Recognition of a bacterial DUF4062 domain by a minibinder

The surface of this bacterial DUF4062 domain-containing protein combines helices, strands and loops, and mixes nonpolar groups with polar ones. A 63-residue minibinder must displace water from it, repaying each lost hydrogen bond while fitting closely enough to gain from burying hydrocarbon. All structures and binding effects described here are computed; none of these binders has been made or assayed.

Target: MASLRVFVSSTCYDLSIIRSQIRSFIFSMGYEPIMSDYNDILYDPRIHTHTSCIEEVNTCDLIILVVGSRFGGKAIPEAISKIDFENISEKSKNIESLKKKENISVTQLEILKAVEIDIPIFTFIDNRLYNDHELYEKNKGKLLKIGKKEEIQDLINLIDFPSIDKPETAKFIFEFINFFKTSN

Starting design: MSSRTYRYLGDGPFFKVPYSSSDSSSPPSDDERRRRRRALRLGLRLFLYLNSEEFLDDLRRRR

Computed backbone of the complex, before any changes:
């Protein structure tokens, strides 16, 4: 029968070495890696490349996500329209944190598509980013306890997170990680 | 040498058995069960590889 098709998604361009090694590992298992930077995706010239990437997830049996120091490319409205958010809300209680976001990355849409079609998602996070996420949550929790809810973002933006390339994206990256940690 | 460059968050909120039946509903087909099992095995093996000395050695060679 057909081999597994494995979509590989990552949030950072400087992960090229690890992406190459993941690709080789999938080949060594006898399966098909599907990665946008290796010409694995059949692009339809009549639609945006973001939309082609989202549609390709429909053909995959699982998705591998590697979360790095960057938020990723901002998704265009056409690609966002390909996601059935109501269907996803019925399947996952954790989706509310991503719903109605003005800044949704293509990587986030790839994950949301995987939720929609109900395929396994395996998420790998850089150790430094994992540690900085714990710091983010600790400080967010402290600010909530002292009633500084409306100041949280401004105050957290003062924290230097060494694992994050652009400080203004830290919130979006860490809340994306929260999406996975609250799966109880 | 530390072997921990990445962490596997386990299944996260979106890792699901494709056709889970909790009450008398139809079970998944044998093909679906087989594909799910292979997908889970791949995920676990990738986790072990990314935390292995083999992976760390490969990263060092590309420096």
């Amino acid at each position: 029968m057909a081999s597994l098709r494995v979509f590989v998604s990552s949030t950072c361009y400087d992960l090229s070495i690890i992406r190459s090694q993941i690709r080789s590992f999938i080949f060594s298992m006898g399966y098909e890696p599907i990665m946008s930077d290796y010409n694995d995706i059949l692009y339809d010239p009549r639609i945006h490349t973001h939309t082609s990437c989202i549609e390709e997830v429909n053909t995959c049996d699982l998705i591998i996500l590697v979360v790095g120091s960057r938020f990723g490319g901002k998704a265009i409205p056409e690609a966002i329209s390909k996601i059935d958010f109501e269907n996803i809300s019925e399947k996952s209680k954790n989706i509310e944190s991503l719903k109605k976001k003005e800044n949704i990355s293509v990587t986030q849409l790839e994950i949301l598509k995987a939720v929609e079609i109900d395929i396994p998602i395996f998420t790998f996070i850089d150790n430094r980013l994992y540690n900085d996420h714990e710091l983010y949550e600790k400080n967010k929790g402290k600010l909530l306890k002292i009633g500084k809810k409306e100041e949280i973002q401004d105050l957290i933006n003062l924290i230097d997170f060494p694992s994050i390339d652009k400080p203004e994206t830290a919130k979006f990256i860490f809340e994306f990680i929260n999406f996975f940690k609250t799966s109880n | 040498m530390s072997s921990r460059t990445y962490r596997y968050l386990g299944d996260g909120p979106f890792f699901k058995v494709p056709y889970s039946s909790s009450d008398s509903s139809s079970p998944p087909s044998d093909d679906e069960r087989r594909r799910r099992r292979r997908a889970l095995r791949l995920g676990l093996r990738l986790f072990l590889y990314l935390n292995s000395e083999e992976f760390l050695d490969d990263l060092r060679r590309r420096r």

The starting design has no reliably modelled position on the target. Each candidate is made from, and compared with, the best design so far, called the working design.

1. P13Q, in a binder loop, is predicted to leave the stability of the complex about the same. Glutamine frees the backbone from proline's ring and offers a polar amide, but finds no steady partner on the target. The starting design remains the working design.

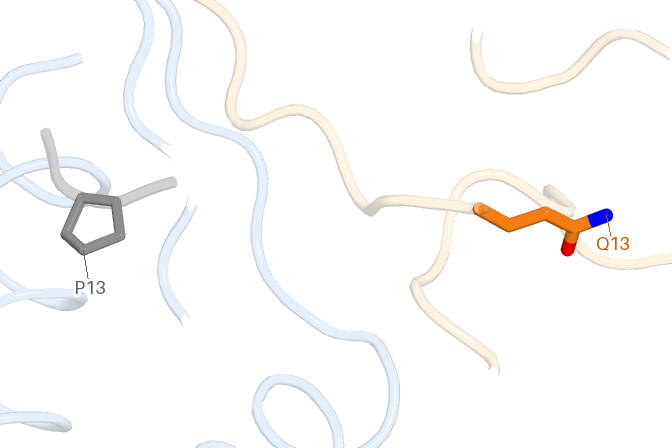
Close-up of P13Q, with the old side chain gray and the new one orange; target residues, blue in these views, are too distant to appear here. These views use one predicted model apiece and draw its polar contacts as dashes; the description keeps to bonds found in a majority of the models.

2. L9E/F14Y also has little predicted effect. It puts a charge on the binder's strand and a hydroxyl on a loop aromatic, but the binding geometry stays uncertain, and neither mutation is kept.

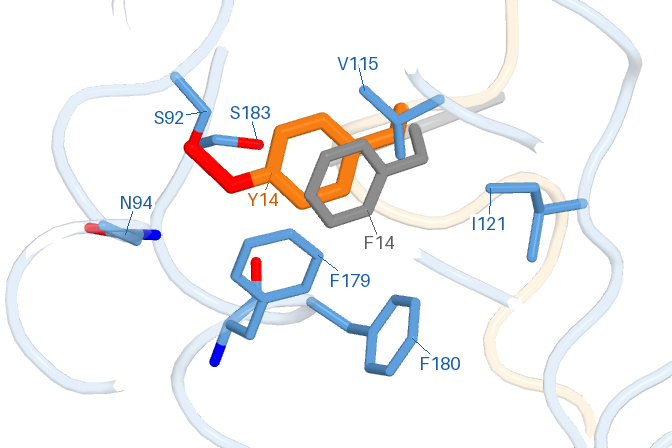
F14Y with target residues including V115, I121, F179 and F180.

3. With R7Q/F15I, predicted stability is essentially unchanged. The strand loses a positive charge and the loop trades a ring for a branched side chain. No dependable placement emerges, and the pair is set aside.

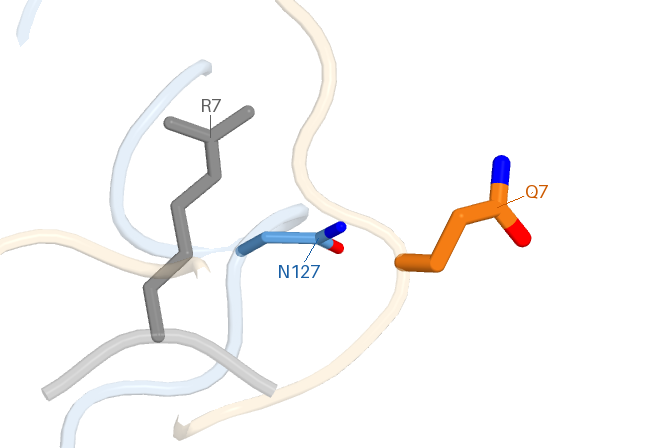
R7Q with target N127.

4. R4S/L9D/L42Q is predicted to destabilize the complex and is dropped. Besides shortening a loop arginine, it makes leucines in the strand and first helix polar. Lost nonpolar surface may be the cost, but without a reliable geometry no contact can be blamed.

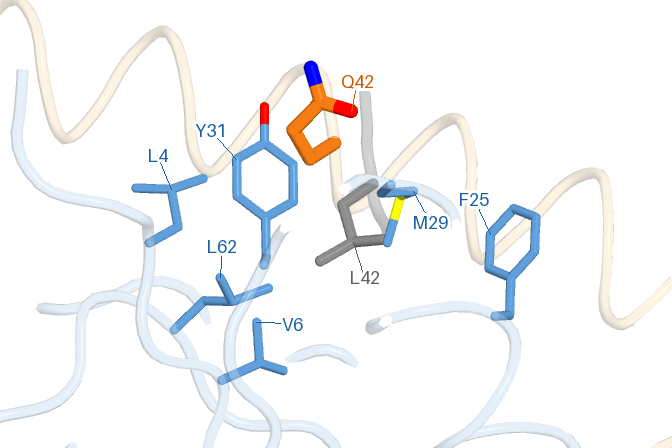
L42Q with target L4, V6, F25, M29, Y31 and L62.

5. Destabilization is also predicted for R7N/L50E. Asparagine suits a strand less well than arginine, and glutamate in the first helix would be costly to bury. Either could matter, though the binder's placement is too uncertain to say. The working design stands.

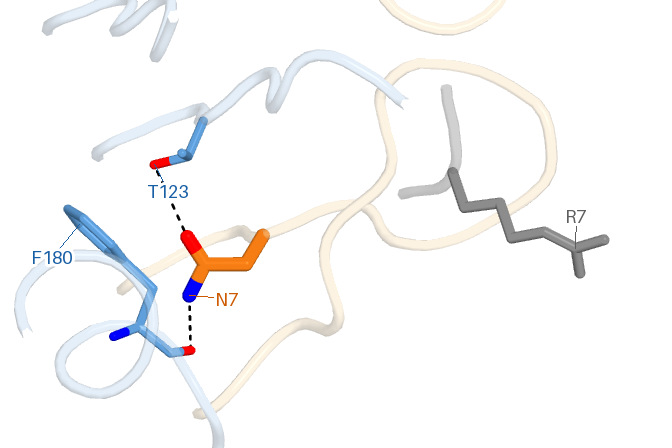
R7N with target T123 and F180.

6. R4E/F14V/P18K makes no appreciable difference to predicted stability. These loop mutations reverse a charge, remove an aromatic ring and replace a proline with lysine, yet the binder still finds no definite position. None is retained.

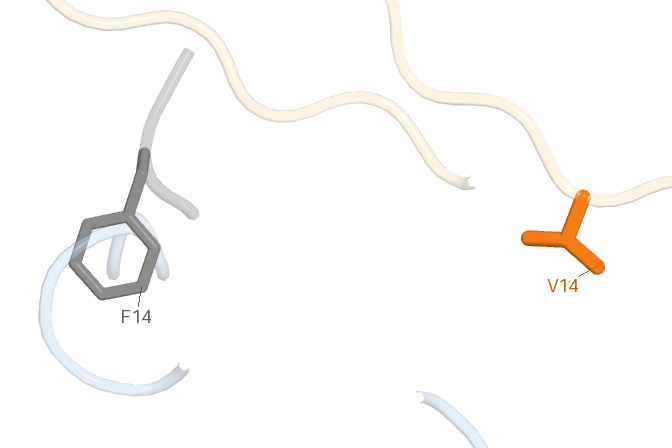
F14V, with no target residue near enough to be drawn.

7. A39R/L42Q is predicted to destabilize the complex and is discarded. Both mutations make the first helix more polar. L42Q also appears in candidate 4, suggesting that the leucine is useful, but it is never tried alone and no reliable contacts explain either result.

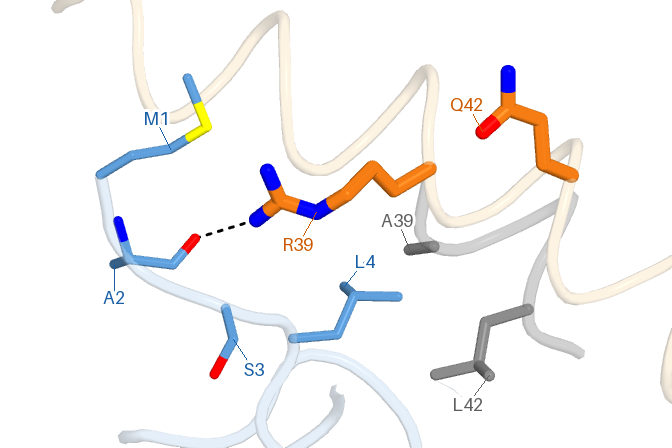
A39R/L42Q with target M1, A2, S3 and L4.

8. Y6W/A39M is predicted to stabilize the complex, and the binder now takes a defined position. On its strand, W6 lies against target I18, V66, F124, I125 and D126. From the first helix, M39 reaches target L4, L62, P120 and F122. A broad indole and a flexible thioether both suit these largely nonpolar patches and plausibly anchor the binder, although their shares cannot be separated. This becomes the working design.

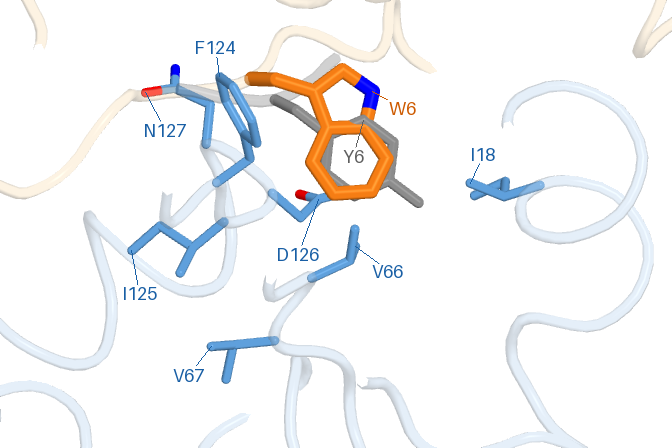
Y6W with target residues including I18, V66, F124, I125 and D126.

9. L59Y, in the second helix, is predicted to stabilize the complex greatly. Leucine contacts only target I17, whereas tyrosine extends across I17, I18 and Q21. Target Q21 gives up a hydrogen bond with binder Y49 and gains bonds with binder D58 and the F55 backbone, while binder R62 bonds to target S24. The larger ring appears to seat this helix better, bringing its polar neighbors into register. The gain belongs to this single mutation, which is carried forward.

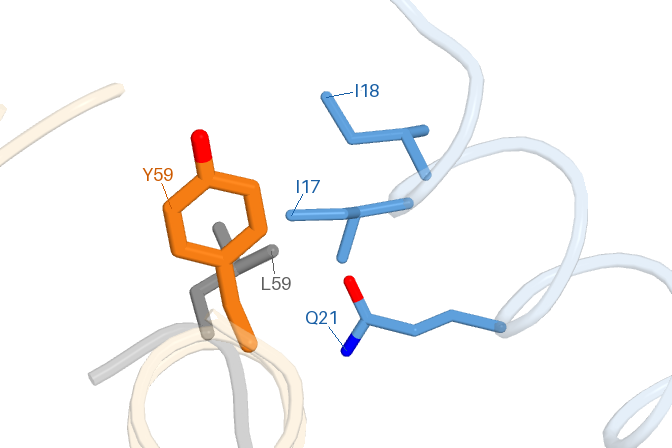
L59Y with target I17, I18 and Q21.

10. For L50I, in the first helix, the prediction is little change in stability. Leucine rests on target I22 and F124, which its isomer only grazes. Binder M39 gains contact with target F122 and binder L46 with target I22, perhaps compensating, while binder R7 loses its packing against target N127. The working design keeps leucine.

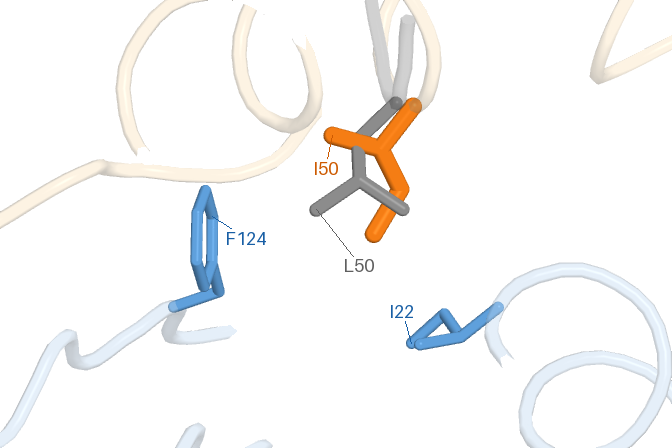
L50I with target I22 and F124.

11. R4I/D11H/F15W, all in binder loops, is predicted to stabilize the complex. I4 surrenders arginine's salt bridge to target D126 and only brushes that residue and I18. Where D11 scarcely reaches target T182, H11 lies against target F122 and forms a backbone-to-backbone hydrogen bond with I121. F15 has no steady partner, but W15 covers target D118, I119 and P120.

Nearby, binder G10 pairs its backbone with target T123, and binder P13 and F14 gain contact with target F180 and S92, respectively. Packing is lost from binder R7, L9 and F47 to target N127, Y130 and F124, respectively. Longer strand pairing and a better seated loop probably outweigh the losses, though no one mutation can be credited. All three enter the working design.

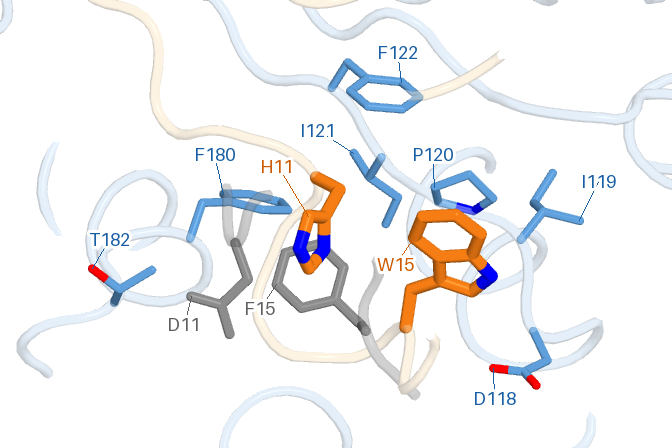
F15W and D11H with target residues including D118, I119, P120, I121 and F122.

12. F47E, in the first helix, is predicted to be roughly neutral for the complex. Phenylalanine hardly reaches target F124; glutamate lies against it, while binder L46 loses contact with target I22. The position probably sits at the rim, where a carboxylate can stay hydrated. The mutation is not adopted.

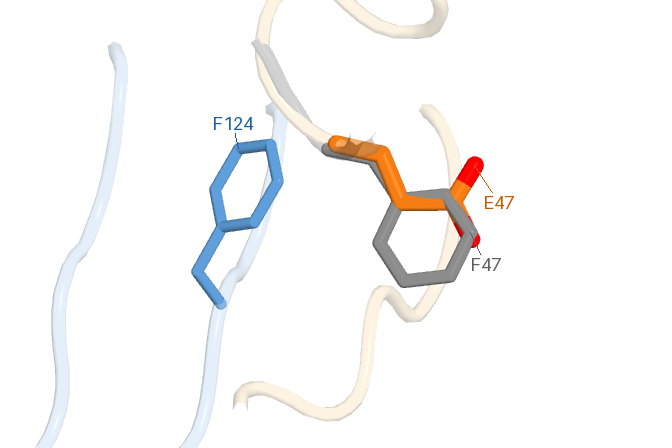
F47E with target F124.

13. A large destabilization is predicted for L42M/G43F, both in the first helix. M42 keeps leucine's contacts with target V6, M29, Y31 and L62 but exchanges F25 for F122. F43 presses on target F122 and F124, which glycine only skims. Despite some new packing elsewhere, the backbone bond from binder G10 to target T123 disappears, as do the contacts of binder P13 with target F180 and binder F14 with target S92. The added ring may wedge the strand and loop out of place, although M42 could contribute. Neither is kept.

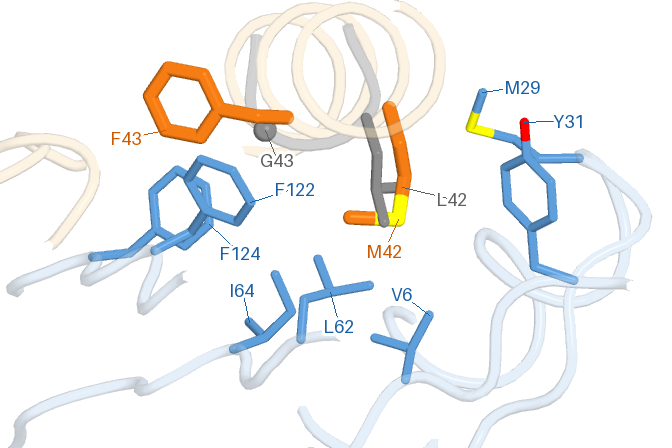
L42M/G43F with target V6, M29, Y31, L62, I64, F122 and F124.

14. R45Q/Y49D is predicted to destabilize the complex severely. In the working design's first helix, R45 lies along target M29 and Y49 against target F25; the candidate no longer has a reliable placement. Shorter polar side chains would cover these nonpolar residues poorly, and aspartate is also unfavorable within a helix. The pair is rejected, with the blame unresolved between them.

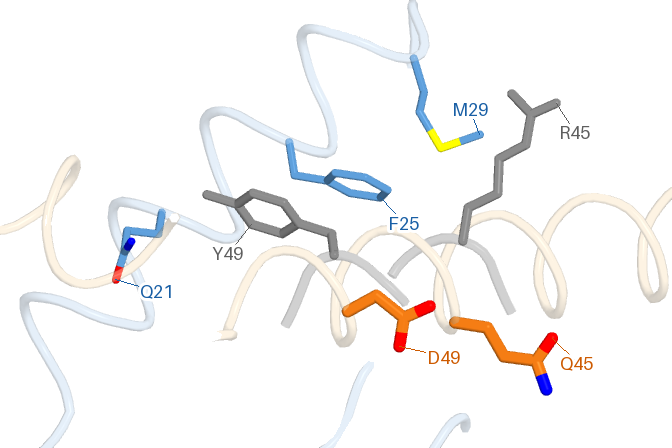
R45Q/Y49D with target Q21, F25 and M29.

15. G43Y/D58Y, with a mutation in each helix, is predicted to destabilize the complex strongly. Unlike glycine, Y43 lies fully against target F122 and F124, and it bonds to the T123 backbone. However, binder Y8 loses those same phenylalanines and binder G10 loses its bond to T123. Y58 trades aspartate's hydrogen bond to target Q21 for packing on I17 and Q21. The parallel with candidate 13 suggests that a ring at position 43 competes with the binder's own strand, though neither candidate isolates it. The working design is unchanged.

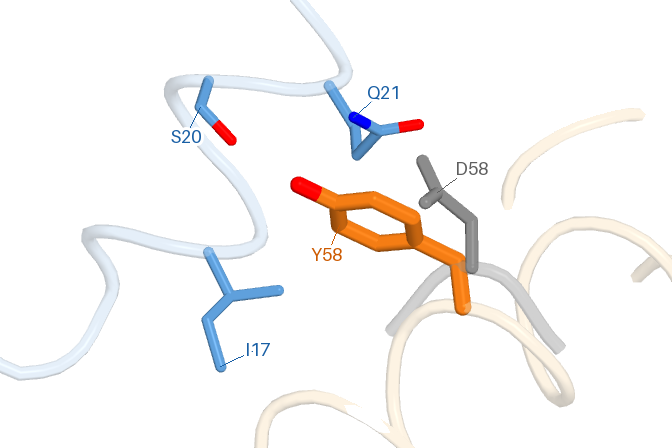
D58Y with target I17, S20 and Q21.

16. L46K, in the first helix, is predicted to destabilize the complex sharply. Leucine sits among target I22, F25, I64 and F124; with lysine, the binder loses its defined position. This cluster offers an ammonium group no partner, so the likely cause is the cost of burying a charge. Leucine stays.

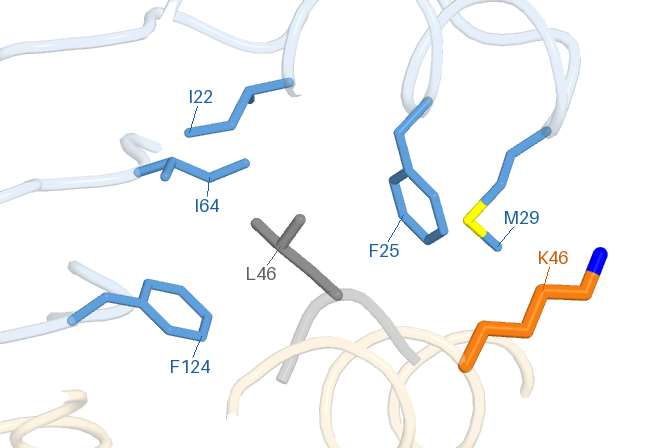
L46K with target I22, F25, M29, I64 and F124.

The best design overall is candidate 11, which carries R4I/Y6W/D11H/F15W/A39M/L59Y. Its interface is modelled with confidence, and its complex is predicted to be far more stable than that of the starting design.

Final design: MSSITWRYLGHGPFWKVPYSSSDSSSPPSDDERRRRRRMLRLGLRLFLYLNSEEFLDDYRRRR

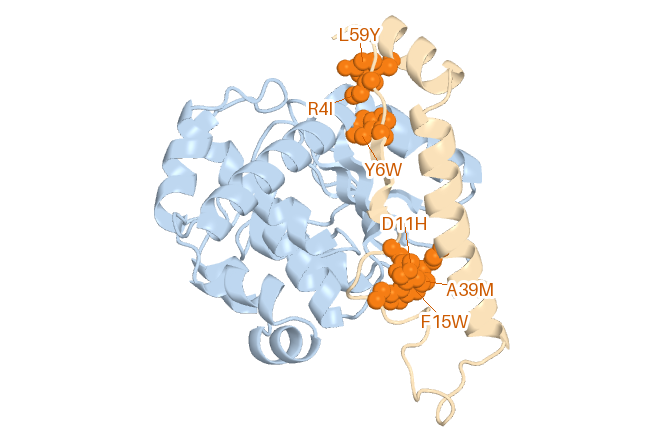
The final complex, with the target pale blue, the binder pale orange and the side chains that differ from the start as orange spheres.

The predictions favor a binder that pairs a strand with the target while covering the adjoining nonpolar surface. Binder T5, R7, L9, G10 and H11 supply backbone hydrogen bonds along target I121 to N127. Aromatic side chains flank this pairing: W6 by target I18 and V66, Y8 on F122 and F124, F14 by F179 and F180, and W15 over I119 and P120.

In the first helix, the models favor nonpolar side chains at binder 39, 42 and especially 46, with R45 and Y49 covering target M29 and F25. In the second, the clearest predicted gain comes from tyrosine at 59, against target I17 and I18, with binder D58 nearby to hydrogen-bond to target Q21. Binder 47 tolerates a charge, and 50 accepts leucine or isoleucine.

The predictions disfavor a charge at binder 46 and, less certainly because the mutations come in groups, polar residues at 42, shorter polar ones at 45 and 49, and an aromatic ring in place of G43. Added bulk appears useful only where it leaves the strand pairing intact.